# Shaping a helical minibinder against ribosomal protein uL24

A methionine on a loop of the large ribosomal subunit protein uL24 stood out in the target site, a long, greasy side chain among mostly polar neighbours. The site also included strands bearing both nonpolar and charged residues.

Target sequence: MHIKKGDKVIVITGKDKGKTGTVIEALPKRDRVVVEGVNIVKKHQKPTQMNPEGGITEFEAAIHVSNVMLLDPKTNKPTRVGTKIEDGKKVRVAKKSGEIIK

Starting minibinder, 88 residues: SEEEAAYAVRTLVMMYKQIAKNHRREMERIRRAGFPSAESRKRYRNLKRRVRELERLIRTLKRIMELNDNGEITPEEALRMAEEAQNQ

Predicted starting complex, target first:
């Protein structure tokens, strides 16, 4: 999986198609990511010591990486991700622009 | 199943992270208001304590996720350990 925490992505399918956001968690073993503002779910929580009000908590749930594309840091357009060796290290690049994705 | 257990623990992590974020947001509002009363100072201290407790729980749940992702514990063990962590 070539998407990392901190990457800017766009949702390309499903109910959130067209939304952009920053990856707040990457789950590479499950091929899933959590994207800020995307796939918001509601969970009812009973009152607890740590959250004595309880009630409904809204937060981003994970989505499969196939639902997103990385945004090219130079052009801010959807891009596929390639790799190259720079200074002996493997780095990610936006395929069309060649821009390095940090 | 394995996929359901992994999803359940991940959901708990995200839920608790949001609760902590909400508490931090309220703490910042009190701080920006300049701690206008003794009640607001007490509220701030209570929120800070709760955030620390949530952060410990989140770290434990993330560790459980890592152990399960690495195959070191079963999905059933992961769920049991997550339940125990929530009960302190």
């Amino acid at each position: 999986m070539h998407i990392k925490k901190g990457d800017k992505v766009i949702v390309i399918t499903g109910k959130d198609k067209g939304k952009t956001g920053t990856v707040i968690e990457a789950l590479p073993k499950r091929d899933r990511v959590v994207v800020e503002g995307v796939n918001i779910v509601k969970k009812h929580q009973k009152p607890t010591q740590m959250n004595p009000e309880g009630g409904i908590t809204e937060f981003e749930a994970a989505i499969h990486v196939s639902n997103v594309m990385l945004l090219d840091p130079k052009t801010n357009k959807p891009t596929r991700v390639g790799t190259k060796i720079e200074d002996g290290k493997k780095v990610r690049v936006a395929k069309k622009s060649g821009e390095i994705i940090k | 199943s394995e996929e359901e257990a992994a999803y359940a623990v991940r959901t708990l992590v995200m839920m608790y992270k949001q609760i902590a974020k909400n508490h931090r947001r309220e703490m910042e509002r009190i701080r920006r208001a300049g701690f206008p009363s003794a009640e607001s100072r007490k509220r701030y201290r209570n929120l800070k304590r709760r955030v620390r407790e949530l952060e410990r729980l989140i770290r434990t749940l993330k560790r459980i996720m890592e152990l399960n992702d690495n195959g070191e514990i079963t999905p059933e063990e992961a769920l049991r350990m997550a339940e125990e962590a929530q009960n302190q």

All structures and outcomes here came from a structure prediction model, not from measurement, and real binding may differ. Each trial altered the best design so far, called the reference, and was compared with it. Changes always refer to binder residues.

## Trial 1: E53M

E53M, in helix 2, was predicted to be helpful and was carried forward. The starting design had no reliable placement on the target, whereas the new methionine lay against target Q49 and M50. A flexible nonpolar chain probably suited this loop better than a carboxylate.

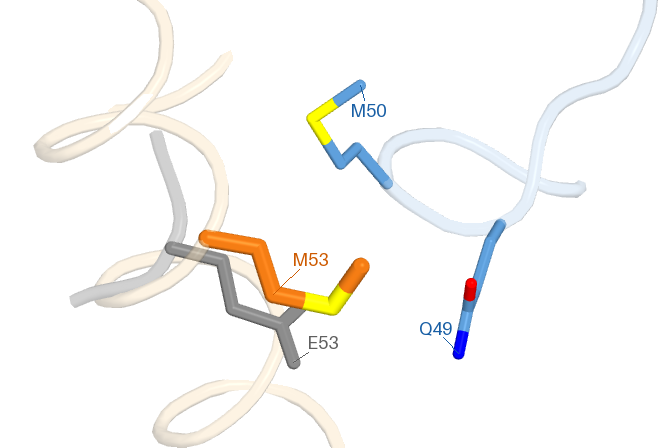
E53M beside target Q49 and M50, with the old side chain gray, the new one orange and target residues blue. These views use one predicted model apiece and draw its polar contacts as dashes; the text follows the consensus of the predictions, so the two can differ.

## Trial 2: M14S

With M14S, in helix 1, predicted affinity was far lower. Binder M14 had rested on target I24, V34 and F59, and the serine variant could not be placed with confidence. Serine was presumably too small and polar to cover these hydrophobic strand residues.

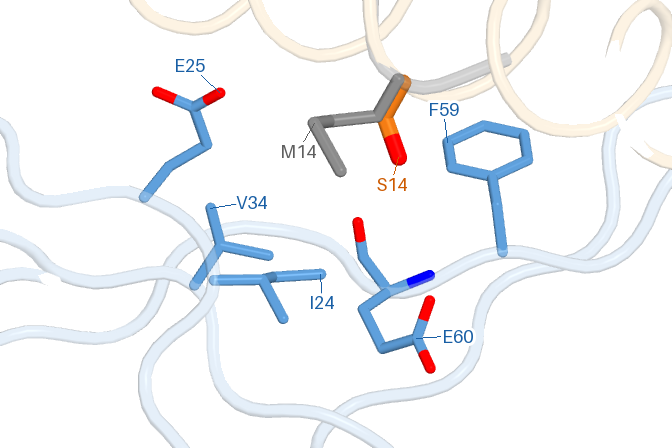
M14S, laid onto the reference pose, near target I24, V34 and F59.

## Trial 3: I19H

I19H, also in helix 1, came out far behind in the prediction. The isoleucine had touched target N51, while histidine left the binding arrangement uncertain. A flat, polar ring may have been a poor substitute for a compact aliphatic group.

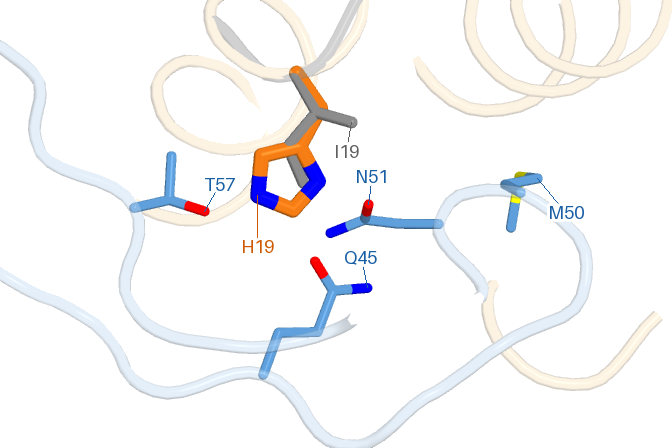
I19H, superimposed on the reference pose, with target Q45, M50, N51 and T57.

## Trial 4: M14W

M14W made a much poorer predicted binder. Methionine's fit against target I24, V34 and F59 gave way to an ill-defined complex. Hydrophobicity alone seemed insufficient, perhaps because the rigid indole was too bulky.

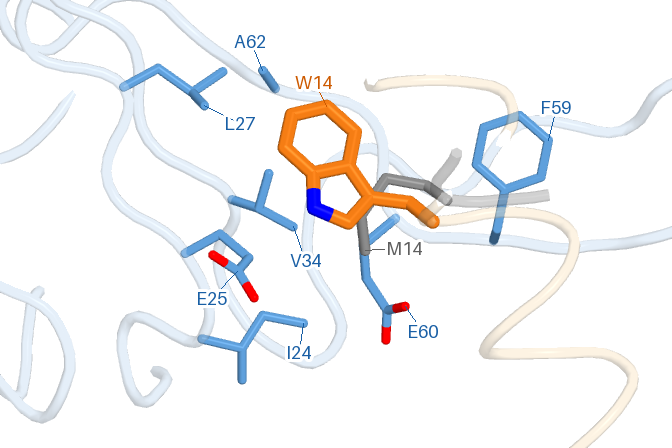
M14W among target I24, L27, V34 and F59.

## Trial 5: I19L

The predicted effect of I19L was strongly negative. Isoleucine had met target N51, but with leucine the model settled on no convincing complex. Since the two are isomers, the likely cause was shape: isoleucine branches closer to the backbone.

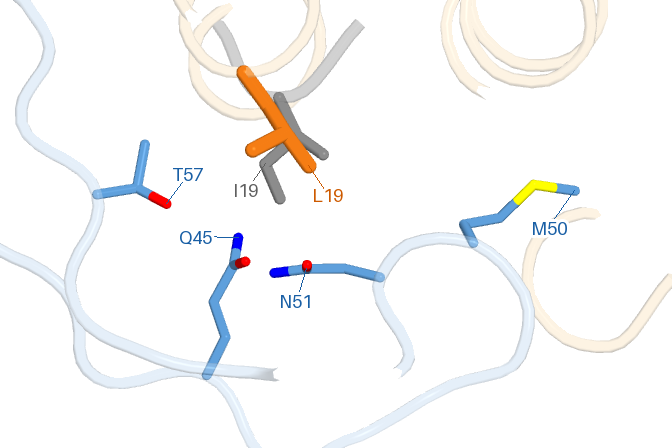
I19L near target Q45, M50, N51 and T57.

## Trial 6: R50K

R50K, in helix 2, was predicted to be very harmful. Binder R50 had leaned on target M50 and P52, and the lysine variant had no dependable docking position. Keeping the positive charge was evidently not enough, though the contacts did not explain so large a drop.

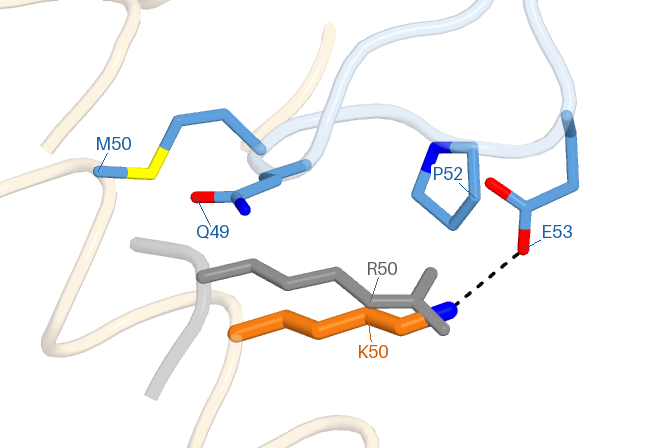
Binder R50K beside target Q49, M50, P52 and E53.

## Trial 7: M15F

Predicted affinity fell sharply with M15F, in helix 1. The methionine had reached target K43, Q45, T57 and F59, whereas phenylalanine left the binder's placement in doubt. A stiff ring possibly could not follow a surface that a flexible chain could.

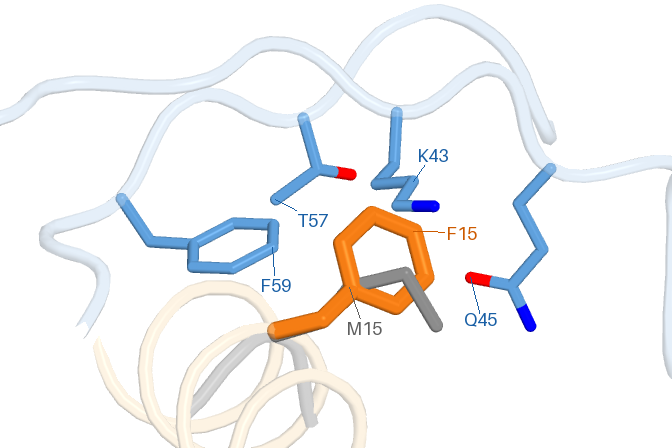
M15F, laid onto the reference pose, with target K43, Q45, T57 and F59.

## Trial 8: I19Y

I19Y came out behind in the prediction. Isoleucine had contacted target N51, and again its replacement gave no trustworthy pose. The position appeared ill suited to rings.

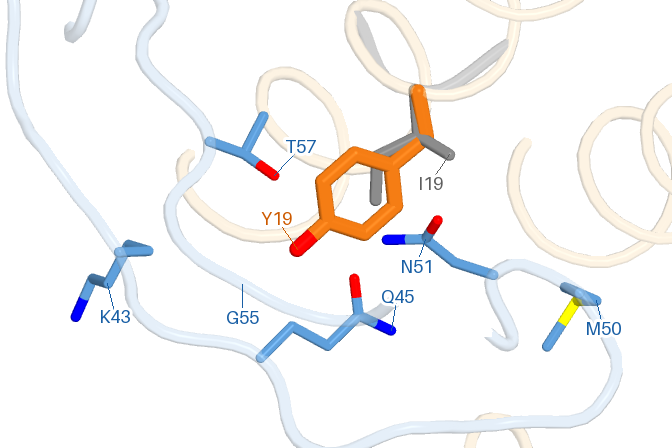
I19Y, overlaid on the reference pose, near target Q45, N51 and T57.

## Trial 9: L57M

L57M, in helix 2, was predicted to be harmless but brought no gain, so leucine stayed. Both side chains touched target M50. Binder Y16 gained contact with that methionine, while binder R50 lost it and binder H23 lost a hydrogen bond to its backbone. These shifts may have roughly cancelled.

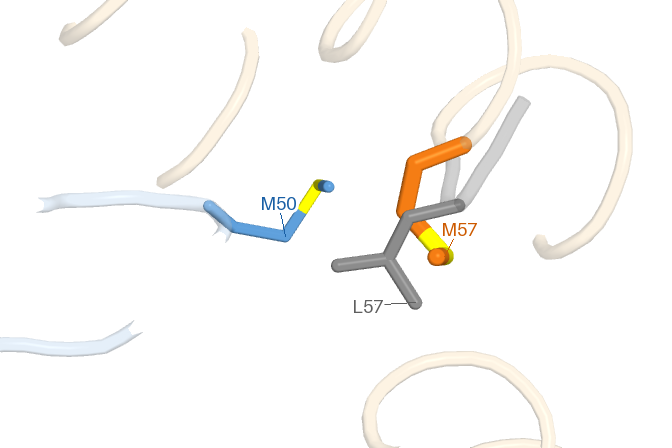
L57M next to target M50.

## Trial 10: R50Q

R50Q gave a better predicted binder, which became the reference. Glutamine lay against target M50 and P52 just as arginine had, so the contacts offered no clear explanation. Its intermediate length may have fitted the loop more neatly.

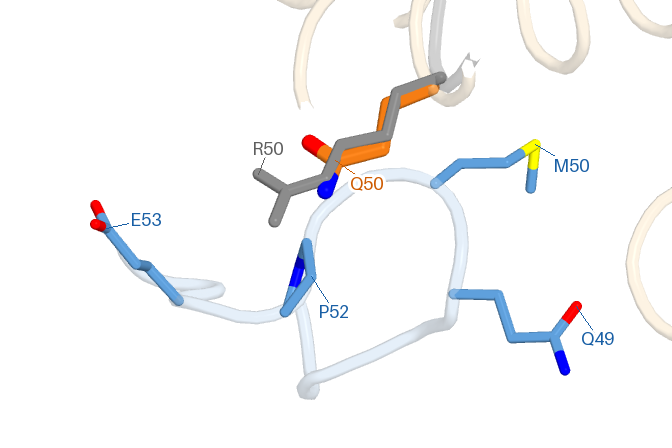
Binder R50Q with target Q49, M50, P52 and E53.

## Trial 11: R10L

R10L, in helix 1, came out far ahead in the prediction and was kept. Arginine had touched target L27 but held its positive charge near target R30. Leucine contacted target E25, L27 and V34, so it plausibly both relieved repulsion and covered more of the strands.

Elsewhere, binder Y7 reached target A62 and binder M14 reached target E25. The gain came despite binder K62 nearing the like-charged target K5 and binder N68 losing a hydrogen bond to target R30.

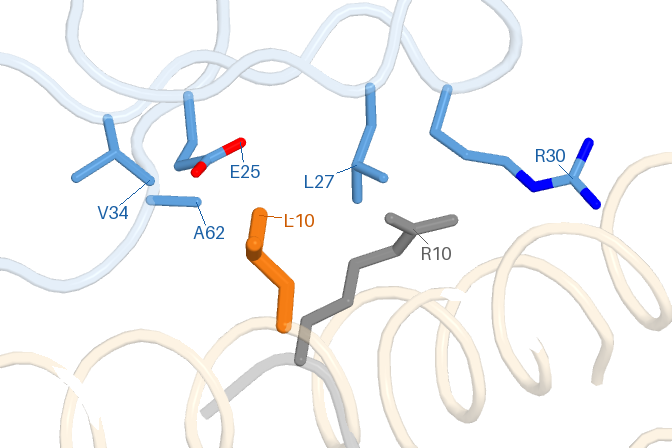
R10L among target E25, L27, R30 and V34.

## Trial 12: M53Y

M53Y had a negative predicted effect. Binder M53 had spanned target Q49 and M50, but tyrosine kept only the latter. Binder A6 gained contact with target R30, while binder M15 parted from target T57. The ring probably followed the loop less closely than methionine.

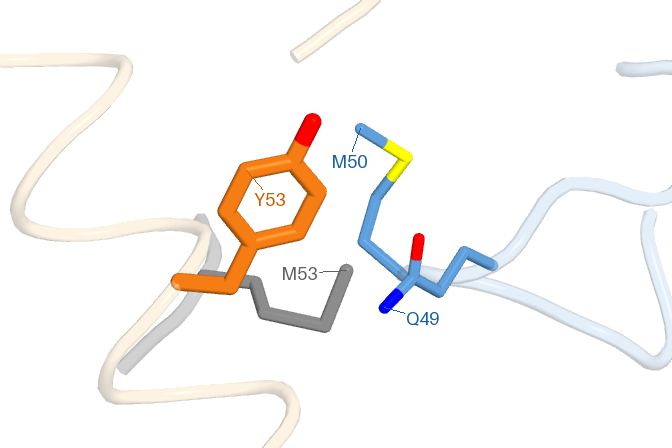
M53Y beside target Q49 and M50.

## Trial 13: Q50N

With Q50N, predicted affinity was lower. Glutamine had rested on target M50 and P52, whereas asparagine only grazed P52, and binder I19 lost a contact with target T57. One methylene shorter, the amide apparently lacked the reach.

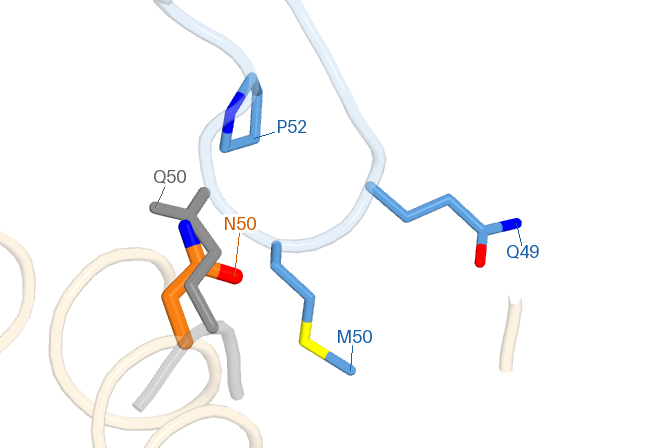
Binder Q50N near target Q49, M50 and P52.

## Trial 14: L54F

L54F, in helix 2, was predicted to be harmful. Phenylalanine kept leucine's contact with target M50 and added target N51, and binder N70 gained a hydrogen bond to target K29. However, binder I19 lost target N51, binder Q50 lost target M50, and binder H23 no longer bonded to that methionine's backbone. The larger ring seemed to crowd its neighbours off the loop.

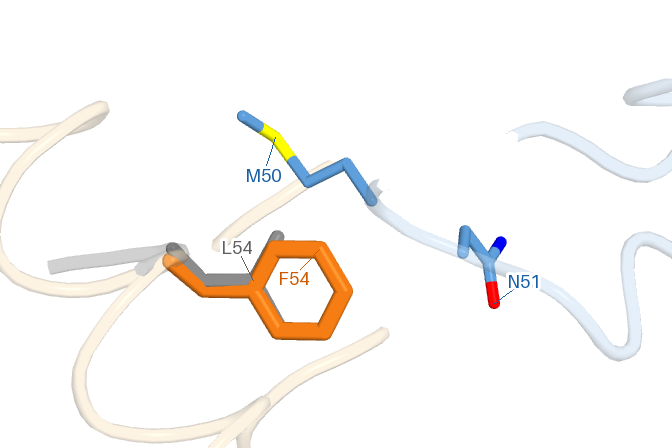
L54F against target M50 and N51.

## Trial 15: E3D and Y7L

E3D and Y7L, made together in helix 1, raised predicted affinity, and both entered the reference. Binder E3 had formed a salt bridge with target R32, while D3 paired with both R30 and R32 and also lay against R30. At position 7, tyrosine's contact with target A62 gave way to leucine's with target R32. Target R30 also gained a contact with binder A6 and regained its hydrogen bond to binder N68.

Fuller engagement of the two arginines was a plausible cause, but neither change could be credited alone.

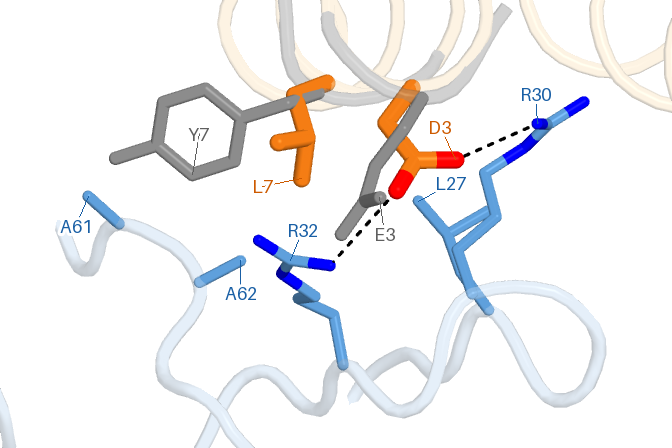
E3D and Y7L with target L27, R30, R32 and A62.

## Trial 16: A6M

The predicted effect of A6M, in helix 1, was neutral, and alanine remained. Either residue touched target R30, but in the methionine variant binder D69 lost its salt bridge to that arginine. The longer chain reached no new partner.

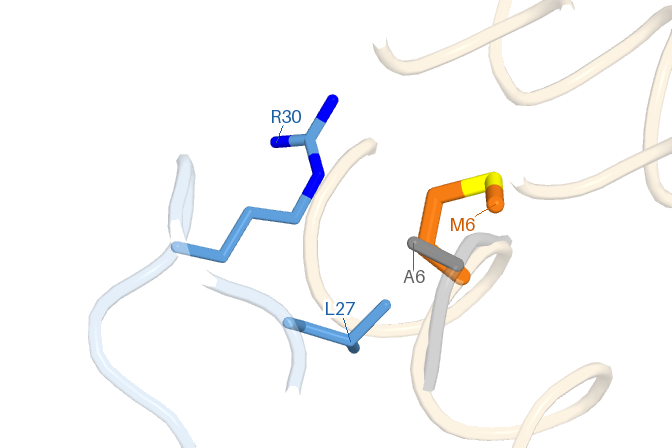
A6M near target L27 and R30.

## Trial 17: Q50E

Q50E came out about level in the prediction and was not adopted. Glutamate preserved glutamine's contacts with target M50 and P52. Their similar dimensions suggested that fit mattered more here than neutrality.

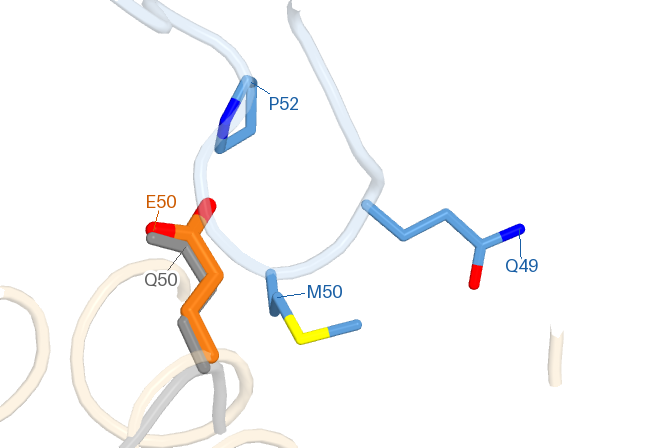
Binder Q50E beside target Q49, M50 and P52.

## Trial 18: I19A

I19A produced a poorer predicted binder. Isoleucine had sat against target N51 and T57, while alanine merely brushed target Q45 and T57. A methyl group probably left the space between loop and strand underfilled.

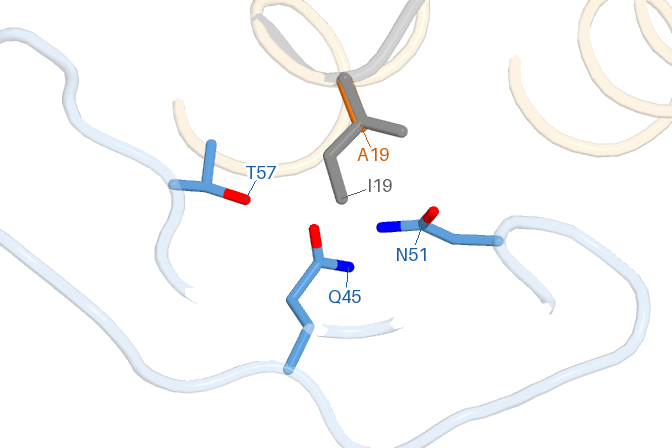
I19A with target Q45, N51 and T57.

## Trial 19: M14F

M14F lowered predicted affinity. Phenylalanine retained methionine's contacts with target E25, V34 and F59 but exchanged target I24 for L27. Binder L10 lost target E25 and V34, and binder D3 no longer pressed against target R30, although binder D69 gained packing with target K29. The ring may have competed with L10 for the same surface.

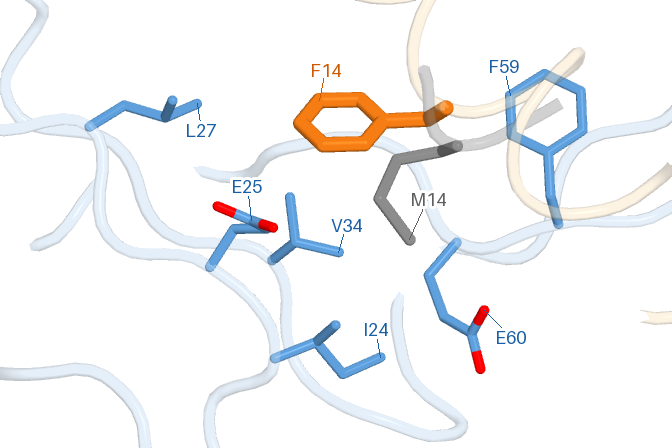
M14F among target I24, E25, L27, V34 and F59.

## The best design and what the target favored

The best design was the reference from trial 15, carrying E3D, Y7L, R10L, R50Q and E53M. It was a far better predicted binder than the start, with a confidently modelled interface.

Final sequence: SEDEAALAVLTLVMMYKQIAKNHRREMERIRRAGFPSAESRKRYRNLKRQVRMLERLIRTLKRIMELNDNGEITPEEALRMAEEAQNQ

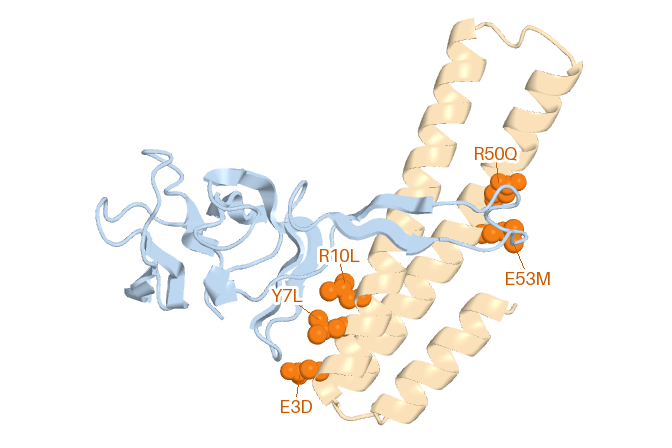
The final complex, with the target pale blue, the binder pale orange and side chains that differ from the start as orange spheres.

Along the target's strands, the predictions favored aliphatic or flexible nonpolar side chains on helix 1. Binder L10 and M14 together covered target I24, L27, V34 and F59, binder M15 extended to target K43 and T57, and binder I19 bridged target T57 and N51. Isoleucine outperformed every alternative tried at 19, even leucine.

Around target M50, they favored binder M53, L54 and either leucine or methionine at 57, with glutamine or glutamate at binder position 50. Binder H23 supplied a hydrogen bond to the loop's backbone. Near target R30 and R32, the preferred design offered the acidic D3 and D69, along with L7. Its salt bridges from binder K17 and K62 to target E25, and from binder R43 to target E53, were not probed directly.

The predictions argued against arginine at binder position 10, lysine at 50, short side chains at 14, 19 and 50, and the aromatic rings tried at 14, 15, 19, 53 and 54. Overall, they favored matching length and shape over adding bulk.